# An antibody Fv against a DUF4351 domain-containing protein

The target was a DUF4351 domain-containing protein from Lysinibacillus sp. FSL H8-0500: MSLVDRWRQEGLEEGLLKGLEKGREEGKAEGLAETTILLLTQKFGTVPLDMKEHITKMDAASLKILFINIFNFTKIEEVKYYLK

The starting Fv, numbered sequentially along each chain, was: VH: QVQLQESGPGLVKPSETLSLTCTVSGGSSLRRLYSWGWIRQPPGKGLEWIGSIFVGDITDYNPSLKSRVTISVDTSKNQFSLKMNSMTAADTAVYYCARRGIYIDSSTGSPSFSGFDYWGQGTLVTVSS VL: QSALTQPPSVSGAPGQRVAISCTGSSADSEVSYRFHWYQQLPRTAPKLLIYGNGNRASGVPDRFSGSQSGTSASLVITGLQPEDEADYFCQSFDPILGAQVFGTGTKVTVL

Predicted starting complex, target first:
């Protein structure tokens, strides 16, 4: 792993931990939904508008499960199994 | 150097609850970007993922076991635990705790879960009738 | 329903090449898998060999290599050695099941 790769990974870890902390603050689903959409955008490039709309309506518990599973996904279409 | 060690009883009676603890040592925090899992293996058979806890907070369970499994954490002791109720003879297995992290996929630049890179030695749990 | 199927056993003489297949059986054509591979010596914990798109874990010899395509993967061992005699498991996330799934396992015998 190159030095540049380590710096990218360290910044990613900080951003994700901060996003998760925002989601923990009094169960605020809005912050976690925003972080989830940003991570999906970073990972897959484009997030369909209807998918974004679904995600913004999800509760915090459901968003946490979707969020962790983004690291398992290989295709954005797999998000459909975690939408309510 | 990260080390994981399972502890708990090796014998459980049918219908009772299994309780196992994994102690993590060697500098790895349960709140870092790691997933800490429980995996079991019946004697002479394959591996089954039971569930995991991510960043000391988010639990995720195998749906086939979810109704009787709880994973919890004690960050002050750097330990995470498995409770599995309603044990039967079919639950006799070696139980492992294990860690996996996140890597950056070189082809896409995207963050993804790696495989389980550190495992405990395993503890045999026998469910005796 | 979905499982990761491996051949029960493969064998080869020392120095030969063996390949172990791992095939997912998802009914959804939009599912693809990311495969990890483990070696398990008798009475020991599994050891990570390959993660993601064919990455070798730290300390794993380059005679071990992995590849994948959609729902299938292959672990290749070249220059087979006696210490390679072990069980080998693939592993991937199945998004339909919502679970980490391990393959059925393959015993490699060195003749």
């Amino acid at each position: 792993m190159s030095l540049v790769d380590r710096w990218r990974q360290e910044g990613l870890e900080e951003g994700l931990l901060k996003g998760l902390e925002k989601g923990r603050e009094e169960g605020k689903a809005e912050g976690l939904a925003e972080t989830t959409i940003l991570l999906l955008t970073q990972k897959f490039g484009t997030v369909p508008l209807d998918m974004k709309e679904h995600i913004t309506k999800m509760d915090a518990a459901s968003l946490k499960i979707l969020f962790i599973n983004i690291f398992n996904f290989t295709k954005i279409e797999e998000v459909k199994y975690y939408l309510k | 150097q990260v080390q994981l060690q399972e502890s708990g009883p090796g014998l459980v009676k049918p219908s009772e609850t299994l309780s196992l603890t994994c102690t993590v040592s060697g500098g790895s925090s349960l709140r870092r970007l790691y997933s800490w899992g429980w995996i079991r293996q019946p004697p002479g058979k394959g591996l089954e993922w039971i569930g995991s806890i991510f960043v000391g907070d988010i639990t995720d369970y195998n749906p086939s076991l979810k109704s009787r499994v709880t994973i919890s954490v004690d960050t002050s002791k750097n330990q995470f635990s498995l409770k599995m109720n309603s044990m039967t003879a079919a639950d006799t297995a070696v139980y492992y705790c294990a860690r996996r992290g996140i890597y950056i996929d070189s082809s896409t630049g995207s963050p993804s879960f790696s495989g389980f890179d550190y495992w405990g030695q395993g503890t045999l749990v026998t469910v005796s009738s | 329903q979905s499982a990761l199927t491996q051949p029960p056993s493969v064998s080869g003489a020392p120095g030969q090449r063996v390949a172990i297949s791992c095939t997912g059986s998802s009914a959804d054509s939009e599912v693809s898998y990311r495969f990890h591979w483990y070696q398990q010596l008798p009475r020991t914990a599994p050891k990570l060999l390959i993660y993601g798109n064919g990455n070798r874990a730290s300390g794993v010899p380059d005679r071990f290599s992995g590849s994948q395509s959609g729902t299938s993967a292959s672990l290749v061992i070249t220059g087979l050695q006696p210490e390679d005699e072990a069980d080998y498991f693939c592993q991937s996330f199945d998004p339909i099941l919502g679970a980490q799934v391990f393959g059925t396992g393959t015993k490699v015998t060195v003749l």

All structures and binding effects here are model predictions, and experiments might show otherwise.

## Heavy-chain loops and the target helices

The first mutant combined heavy-chain p.Asp57Pro, p.Ile58His and p.Ser110Glu with light-chain p.Asp28Gly and was predicted to be strongly affinity-reducing. The changes removed salt-bridge partners of target Arg24 and Lys80 and an isoleucine resting on target Ile68. No reliable pose emerged, leaving the cause uncertain, and the starting design remained the template.

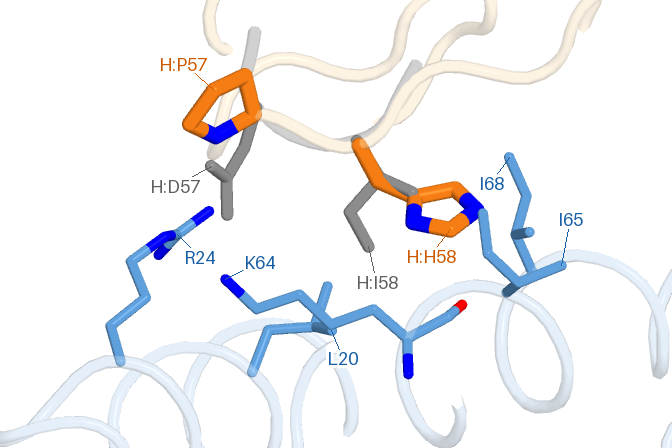
Heavy-chain p.Ile58His and p.Asp57Pro are overlaid on the earlier pose, old side chains gray and new ones orange, with target Arg24, Lys64 and Ile68 in blue. Only one of the repeated predictions is pictured each time, with dashes for its possible hydrogen bonds; the description keeps to bonds found in a majority of the models.

With heavy-chain p.Arg31Asn and p.Val55Leu and light-chain p.Asp28Trp, the modelled interface was worse than the template's. Leu55, in CDR-H2, exchanged target Leu17 and Leu20 for Leu16, while Trp28 lost the bonds to target Lys80 and Tyr81. These losses perhaps outweighed removing a positive charge near target Arg24.

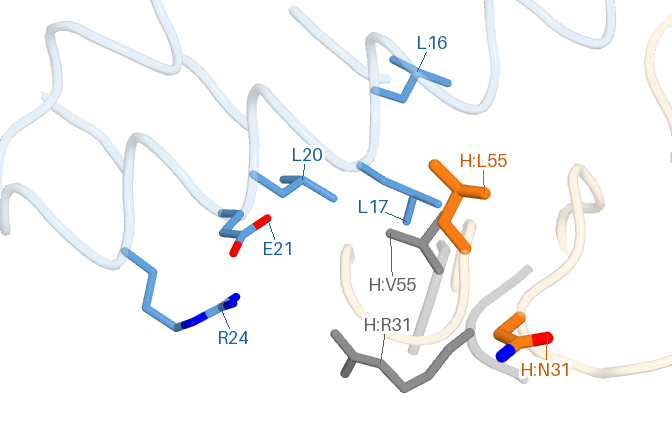
Heavy-chain p.Val55Leu and p.Arg31Asn appear with target Leu16, Leu17, Leu20 and Arg24.

Carrying heavy-chain p.Arg31Glu, p.Arg100Trp and p.Phe113Lys, the binder formed a weaker predicted interaction than the template. In CDR-H3, Trp100 lost arginine's hydrogen bond to target Asn72. Lys113 still held target Phe71 but lacked the ring's packing against target Ile68 and Asn72.

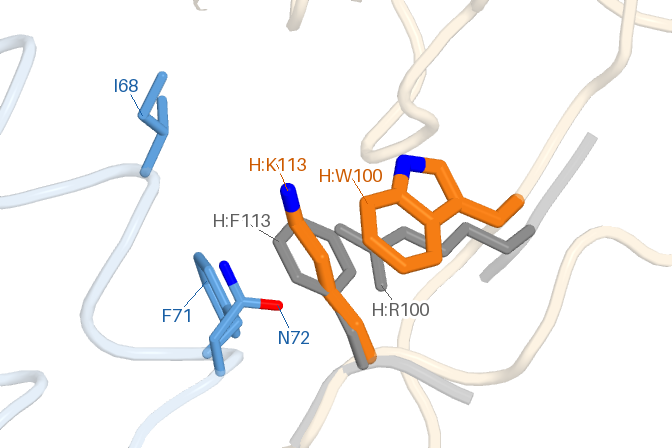
Heavy-chain p.Phe113Lys and p.Arg100Trp appear with target Ile68, Phe71 and Asn72.

Heavy-chain p.Leu33His, p.Pro111Val and p.Phe113Leu were assessed next, and computed binding was far weaker. Val111 preserved proline's contacts, but the more polar His33 left target Glu13, Leu16 and Leu17. Leu113 shed the same contacts as lysine had, suggesting that hydrophobicity alone was insufficient there.

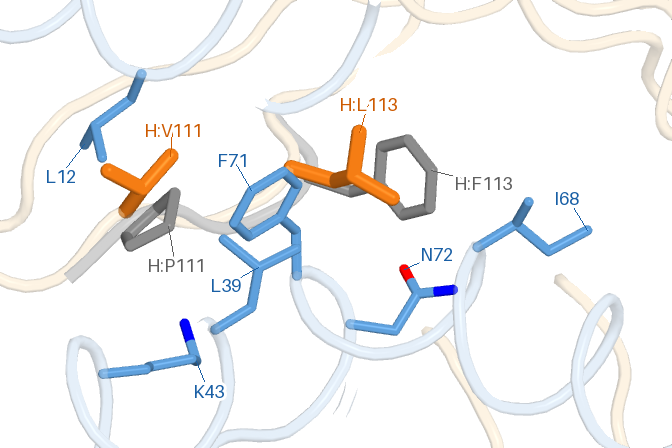
Heavy-chain p.Pro111Val and p.Phe113Leu appear with target Leu12, Lys43, Ile68 and Phe71.

## Light-chain loops and the region around target Thr74

Light-chain p.Arg34Ile was predicted to be an affinity-enhancing change, and this mutant became the template. The CDR-L1 arginine had sat near target Lys43, another positive residue. Isoleucine kept the packing on target Thr74, and relief from repulsion plausibly outweighed a lost hydrogen bond to target Phe73 and the loop's lost salt bridges to target Lys80.

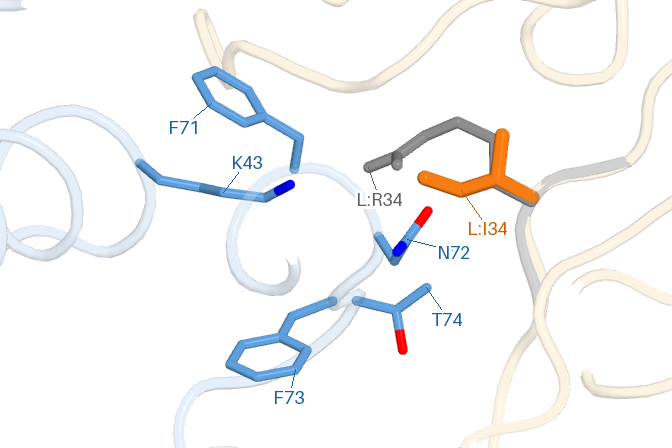
Light-chain p.Arg34Ile appears with target Lys43, Phe73 and Thr74.

For heavy-chain p.Val55Leu and p.Ser110Asn with light-chain p.Val31Ile and p.Ile34Asn, the predicted interface was worse than the new template's. Leu55 added target Leu16, Ile31 reached target Tyr81, and Asn34 still met target Thr74. Elsewhere, however, heavy-chain packing on target Phe67 and Gln42 disappeared, possibly offsetting these gains.

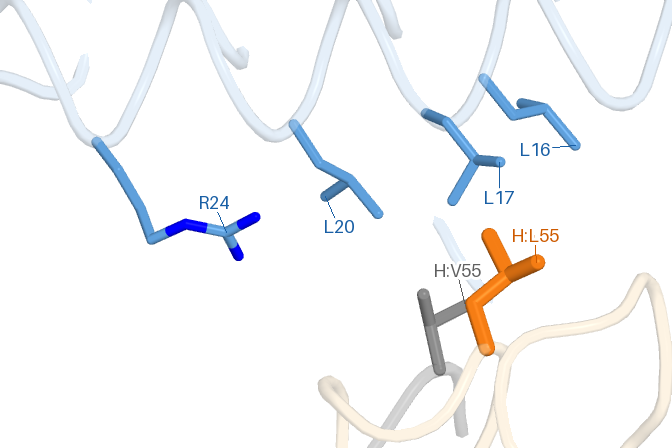
Heavy-chain p.Val55Leu appears with target Leu16, Leu17 and Leu20.

Bearing heavy-chain p.Tyr34Asn, p.Thr59Asn and p.Gly109Thr and light-chain p.Pro95Arg, the binder was expected to interact more weakly. The heavy-chain positions had made little contact. Arg95, in CDR-L3, gained a salt bridge to target Glu78, but CDR-L1 lost backbone hydrogen bonds to target Thr74 and Lys75.

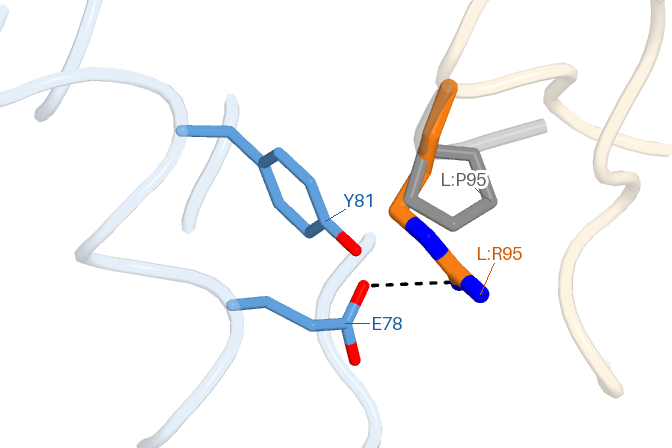
Light-chain p.Pro95Arg appears with target Glu78 and Tyr81.

## Around target Phe71 and the N-terminal helix

Heavy-chain p.Leu33Met was assessed alone, and predicted binding was on par with the template's, so it was not kept. In CDR-H1, flexible methionine preserved leucine's packing on target Glu13, Leu16 and Leu17 and also reached Phe71, without evident benefit.

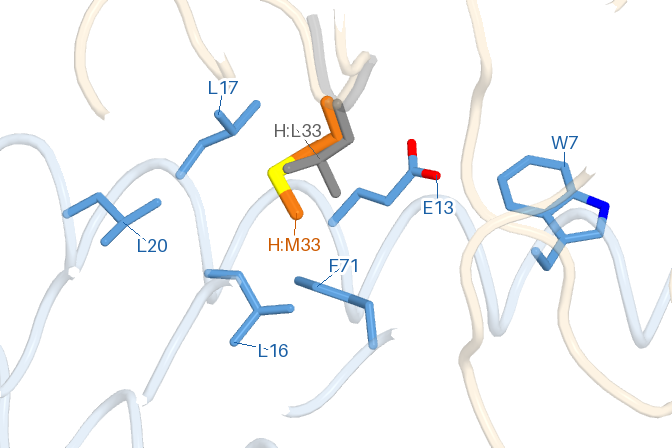
Heavy-chain p.Leu33Met appears with target Glu13, Leu16, Leu17 and Phe71.

Together, heavy-chain p.Ile102Leu and p.Ser106Arg and light-chain p.Pro95Arg reduced predicted affinity. Leu102 stayed against target Phe71, and Arg106 paired with target Asp5. Yet the same CDR-L1 backbone bonds vanished as in the earlier Arg95 mutant, hinting that this arginine disturbed the neighbouring loop.

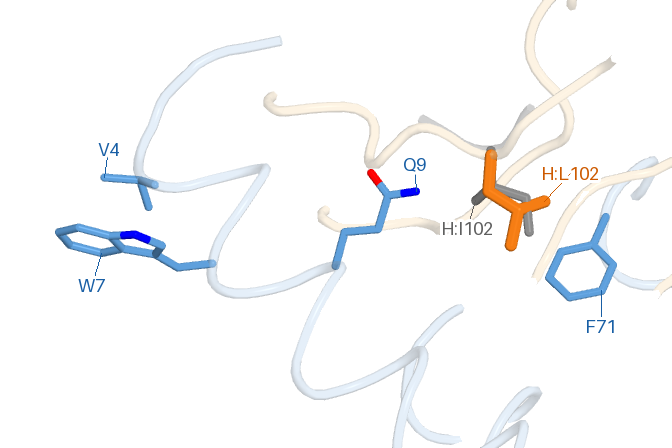
Heavy-chain p.Ile102Leu appears with target Trp7, Gln9 and Phe71.

The modelled interface for heavy-chain p.Leu33Phe, p.Asp57Tyr and p.Ile102Leu was worse than the template's. Phe33 and Leu102 both reached target Trp7, but Tyr57 gave up salt bridges to target Arg24 and Lys64, and heavy-chain Pro111 lost packing on target Gln42 and Lys43. Added bulk apparently did not compensate.

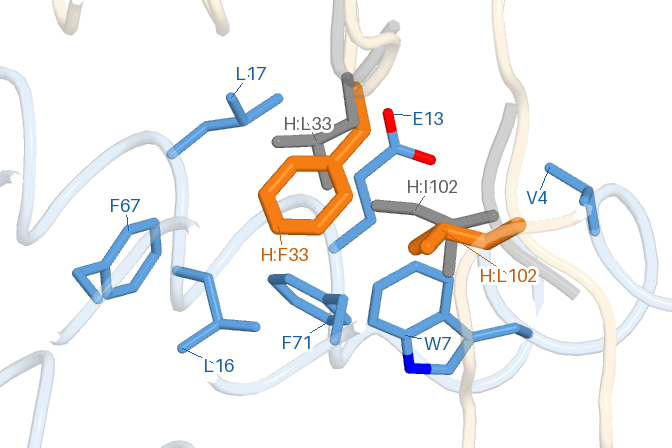
Heavy-chain p.Leu33Phe and p.Ile102Leu appear with target Trp7, Leu16 and Phe71.

Carrying heavy-chain p.Ile58Gln, p.Asp60Ile and p.Pro111Met, the binder formed a far weaker predicted interaction. Gln58 exchanged target Lys64 for Leu20, while Ile60 stayed on target Ile68. Met111 packed against target Gln9 and Leu12 instead of Gln42 and Lys43, so rigid proline may have helped position CDR-H3.

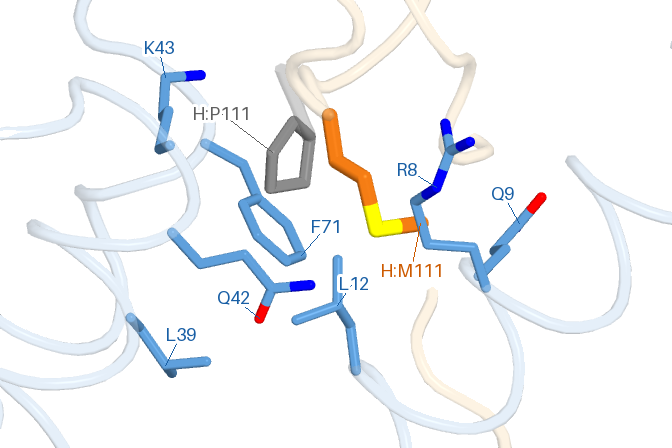
Heavy-chain p.Pro111Met appears with target Gln9, Leu12, Gln42 and Lys43.

When heavy-chain p.Ile104Leu was assessed, computed binding roughly matched that of the template, which was retained. Isoleucine had made no lasting contact and leucine only grazed target Leu12, consistent with a conservative change at the interface's edge.

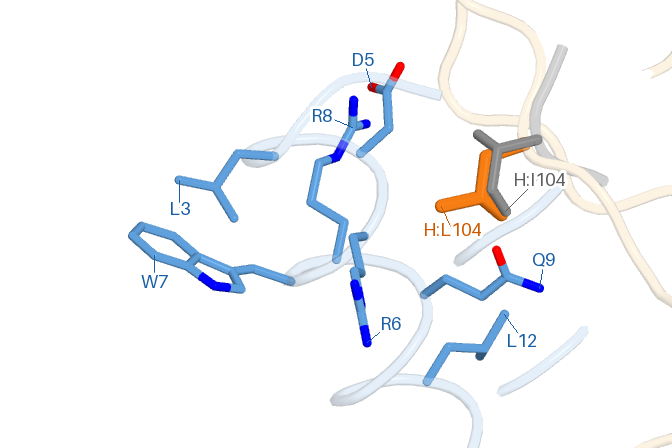
Heavy-chain p.Ile104Leu appears with target Trp7, Arg8 and Leu12.

## CDR-H2 and the other contact loops

The combination of heavy-chain p.Gly56Phe, p.Ile104Leu and p.Ser110Ala with light-chain p.Ser32Gly enhanced predicted affinity and became the template. Where glycine had made no stable contact, Phe56 covered target Leu17, Leu20, Glu21 and Arg24. Leu104 reached target Arg8, and Ala110 stayed on target Lys43. Gly32 traded a side-chain bond to target Thr74 for a backbone bond to target Glu78. No single change could be credited.

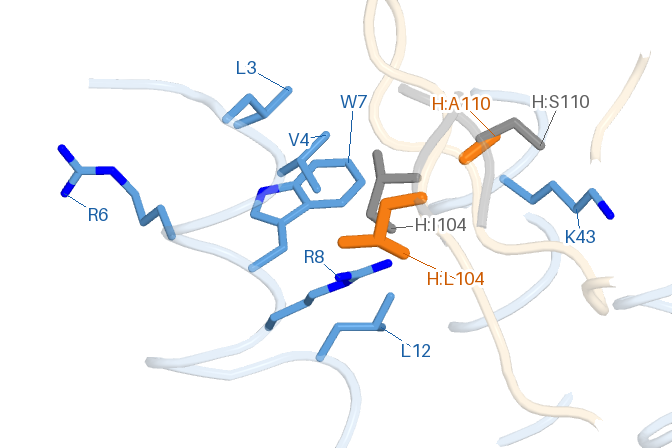
Heavy-chain p.Ile104Leu and p.Ser110Ala appear with target Arg8, Leu12 and Lys43.

With heavy-chain p.Phe56Ala and light-chain p.Gly32Glu and p.Phe93Leu, the predicted interface was worse than this template's. Ala56 fell short of the target, and Leu93 kept target Asn72 but lost Asn69 and Phe73. A salt bridge from Glu32 to target Lys75 apparently could not replace the aromatic packing.

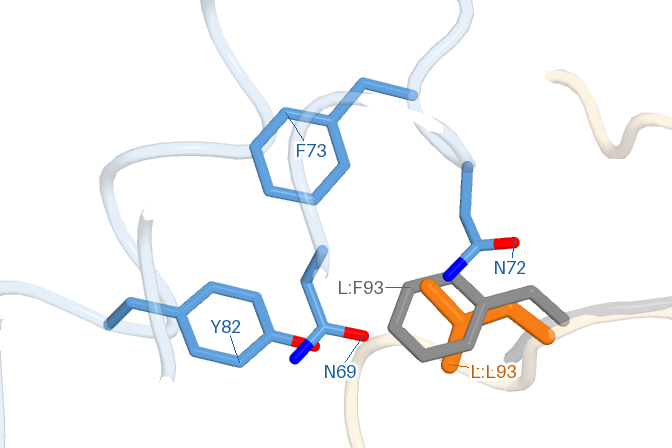
Light-chain p.Phe93Leu appears with target Asn69, Asn72 and Phe73.

Bearing heavy-chain p.Phe56Val and p.Phe113Val and light-chain p.Asp28Glu, the binder was expected to interact far more weakly. Val56 merely brushed target Arg24, and Val113 lost target Ile68. Glu28 kept aspartate's charge but not its bonds to target Lys80 and Tyr81, suggesting that side-chain length mattered.

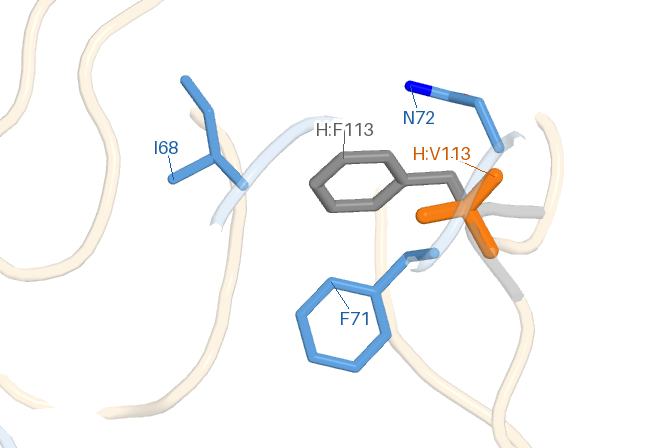
Heavy-chain p.Phe113Val appears with target Ile68, Phe71 and Asn72.

The heavy-chain reversions p.Phe56Gly and p.Leu104Ile were assessed with light-chain p.Pro95Val, and predicted binding was about equal, leaving the template unchanged. Phe56's contacts vanished, Ile104 met target Trp7 instead of Arg8, and Val95 added target Tyr81. Either the new packing compensated, or Phe56 mattered less than its contacts implied.

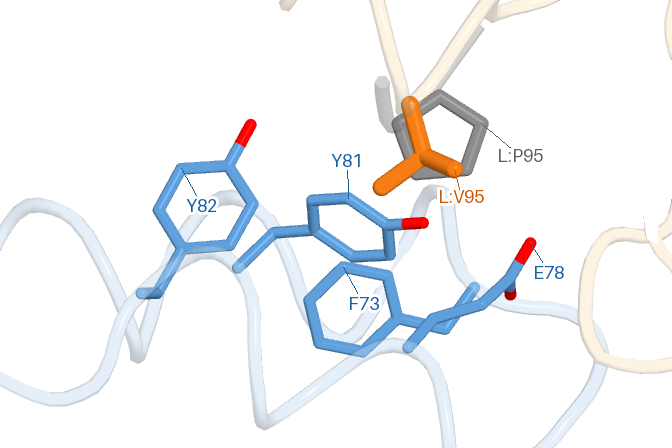
Light-chain p.Pro95Val appears with target Glu78 and Tyr81.

Heavy-chain p.Leu33Met, p.Gly101Arg and p.Ser114Thr were jointly predicted to be affinity-enhancing, and this mutant became the template. Met33 regained target Leu16, Arg101 only skimmed target Met1, and Thr114 made no persistent contact. Since methionine alone had earlier been neutral, the contacts did not explain the gain.

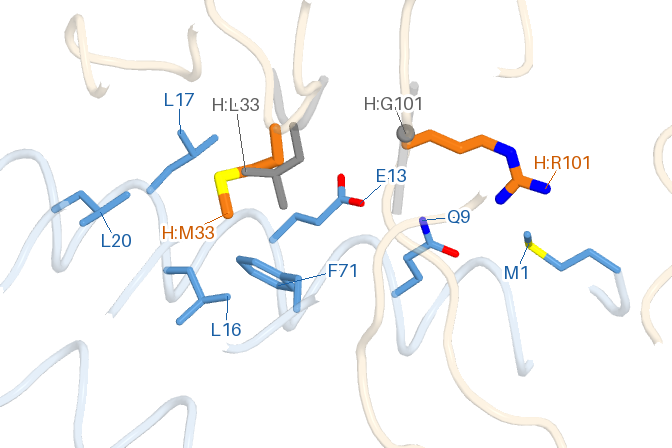
Heavy-chain p.Leu33Met and p.Gly101Arg appear with target Met1, Glu13, Leu16 and Leu17.

For heavy-chain p.Phe54Tyr, p.Phe56Lys and p.Ile102Glu with light-chain p.Phe93Tyr, the computed interface was far worse than the template's. The replaced residues had packed against target Ile68, Leu20, Phe71 and Phe73, respectively. Hydroxyls and charges may have suited those nonpolar surfaces poorly, but no dependable pose was available to check this.

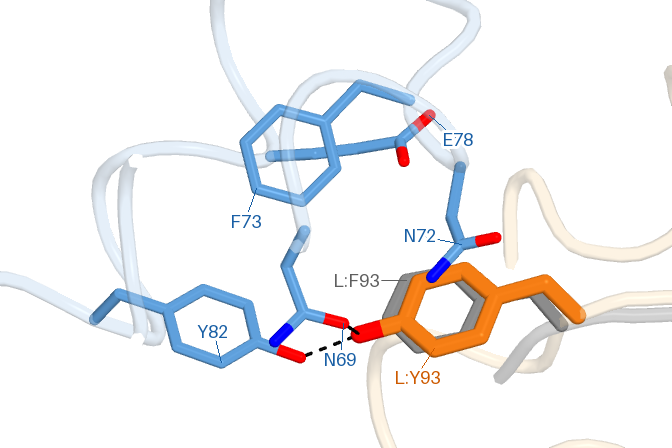
Light-chain p.Phe93Tyr appears with target Asn69, Asn72, Phe73 and Tyr82.

## The whole interface

The best design, predicted to bind far better than the start, carried heavy-chain p.Leu33Met, p.Gly56Phe, p.Gly101Arg, p.Ile104Leu, p.Ser110Ala and p.Ser114Thr with light-chain p.Ser32Gly and p.Arg34Ile: VH: QVQLQESGPGLVKPSETLSLTCTVSGGSSLRRMYSWGWIRQPPGKGLEWIGSIFVFDITDYNPSLKSRVTISVDTSKNQFSLKMNSMTAADTAVYYCARRRIYLDSSTGAPSFTGFDYWGQGTLVTVSS VL: QSALTQPPSVSGAPGQRVAISCTGSSADSEVGYIFHWYQQLPRTAPKLLIYGNGNRASGVPDRFSGSQSGTSASLVITGLQPEDEADYFCQSFDPILGAQVFGTGTKVTVL

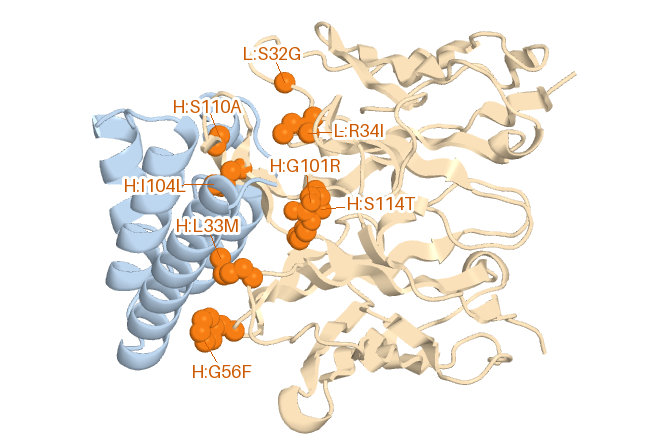
The final complex shows the target in pale blue, the binder in pale orange and side chains that differ from the start as orange spheres.

The predictions favoured a nonpolar centre, with heavy-chain Phe54, Ile58, Ile102, Pro111 and Phe113 around target Ile68 and Phe71, and light-chain Phe93 against target Phe73. Along the target's leucine-rich helix, they favoured leucine or methionine at heavy-chain 33 and accommodated phenylalanine at heavy-chain 56 without requiring it. Near target Lys43 and Thr74, they preferred isoleucine to arginine at light-chain 34, the only gain traced to a single change. The favoured polar contacts joined heavy-chain Arg100 to target Asn72, light-chain Asp28 to target Lys80 and Tyr81, and the CDR-L1 backbone to target Thr74.

Although the evidence came from combined changes, the predictions argued against removing the rings at heavy-chain 113 or light-chain 93, replacing heavy-chain Asp57 or Pro111, placing arginine at light-chain 95, or bringing charge into the nonpolar centre.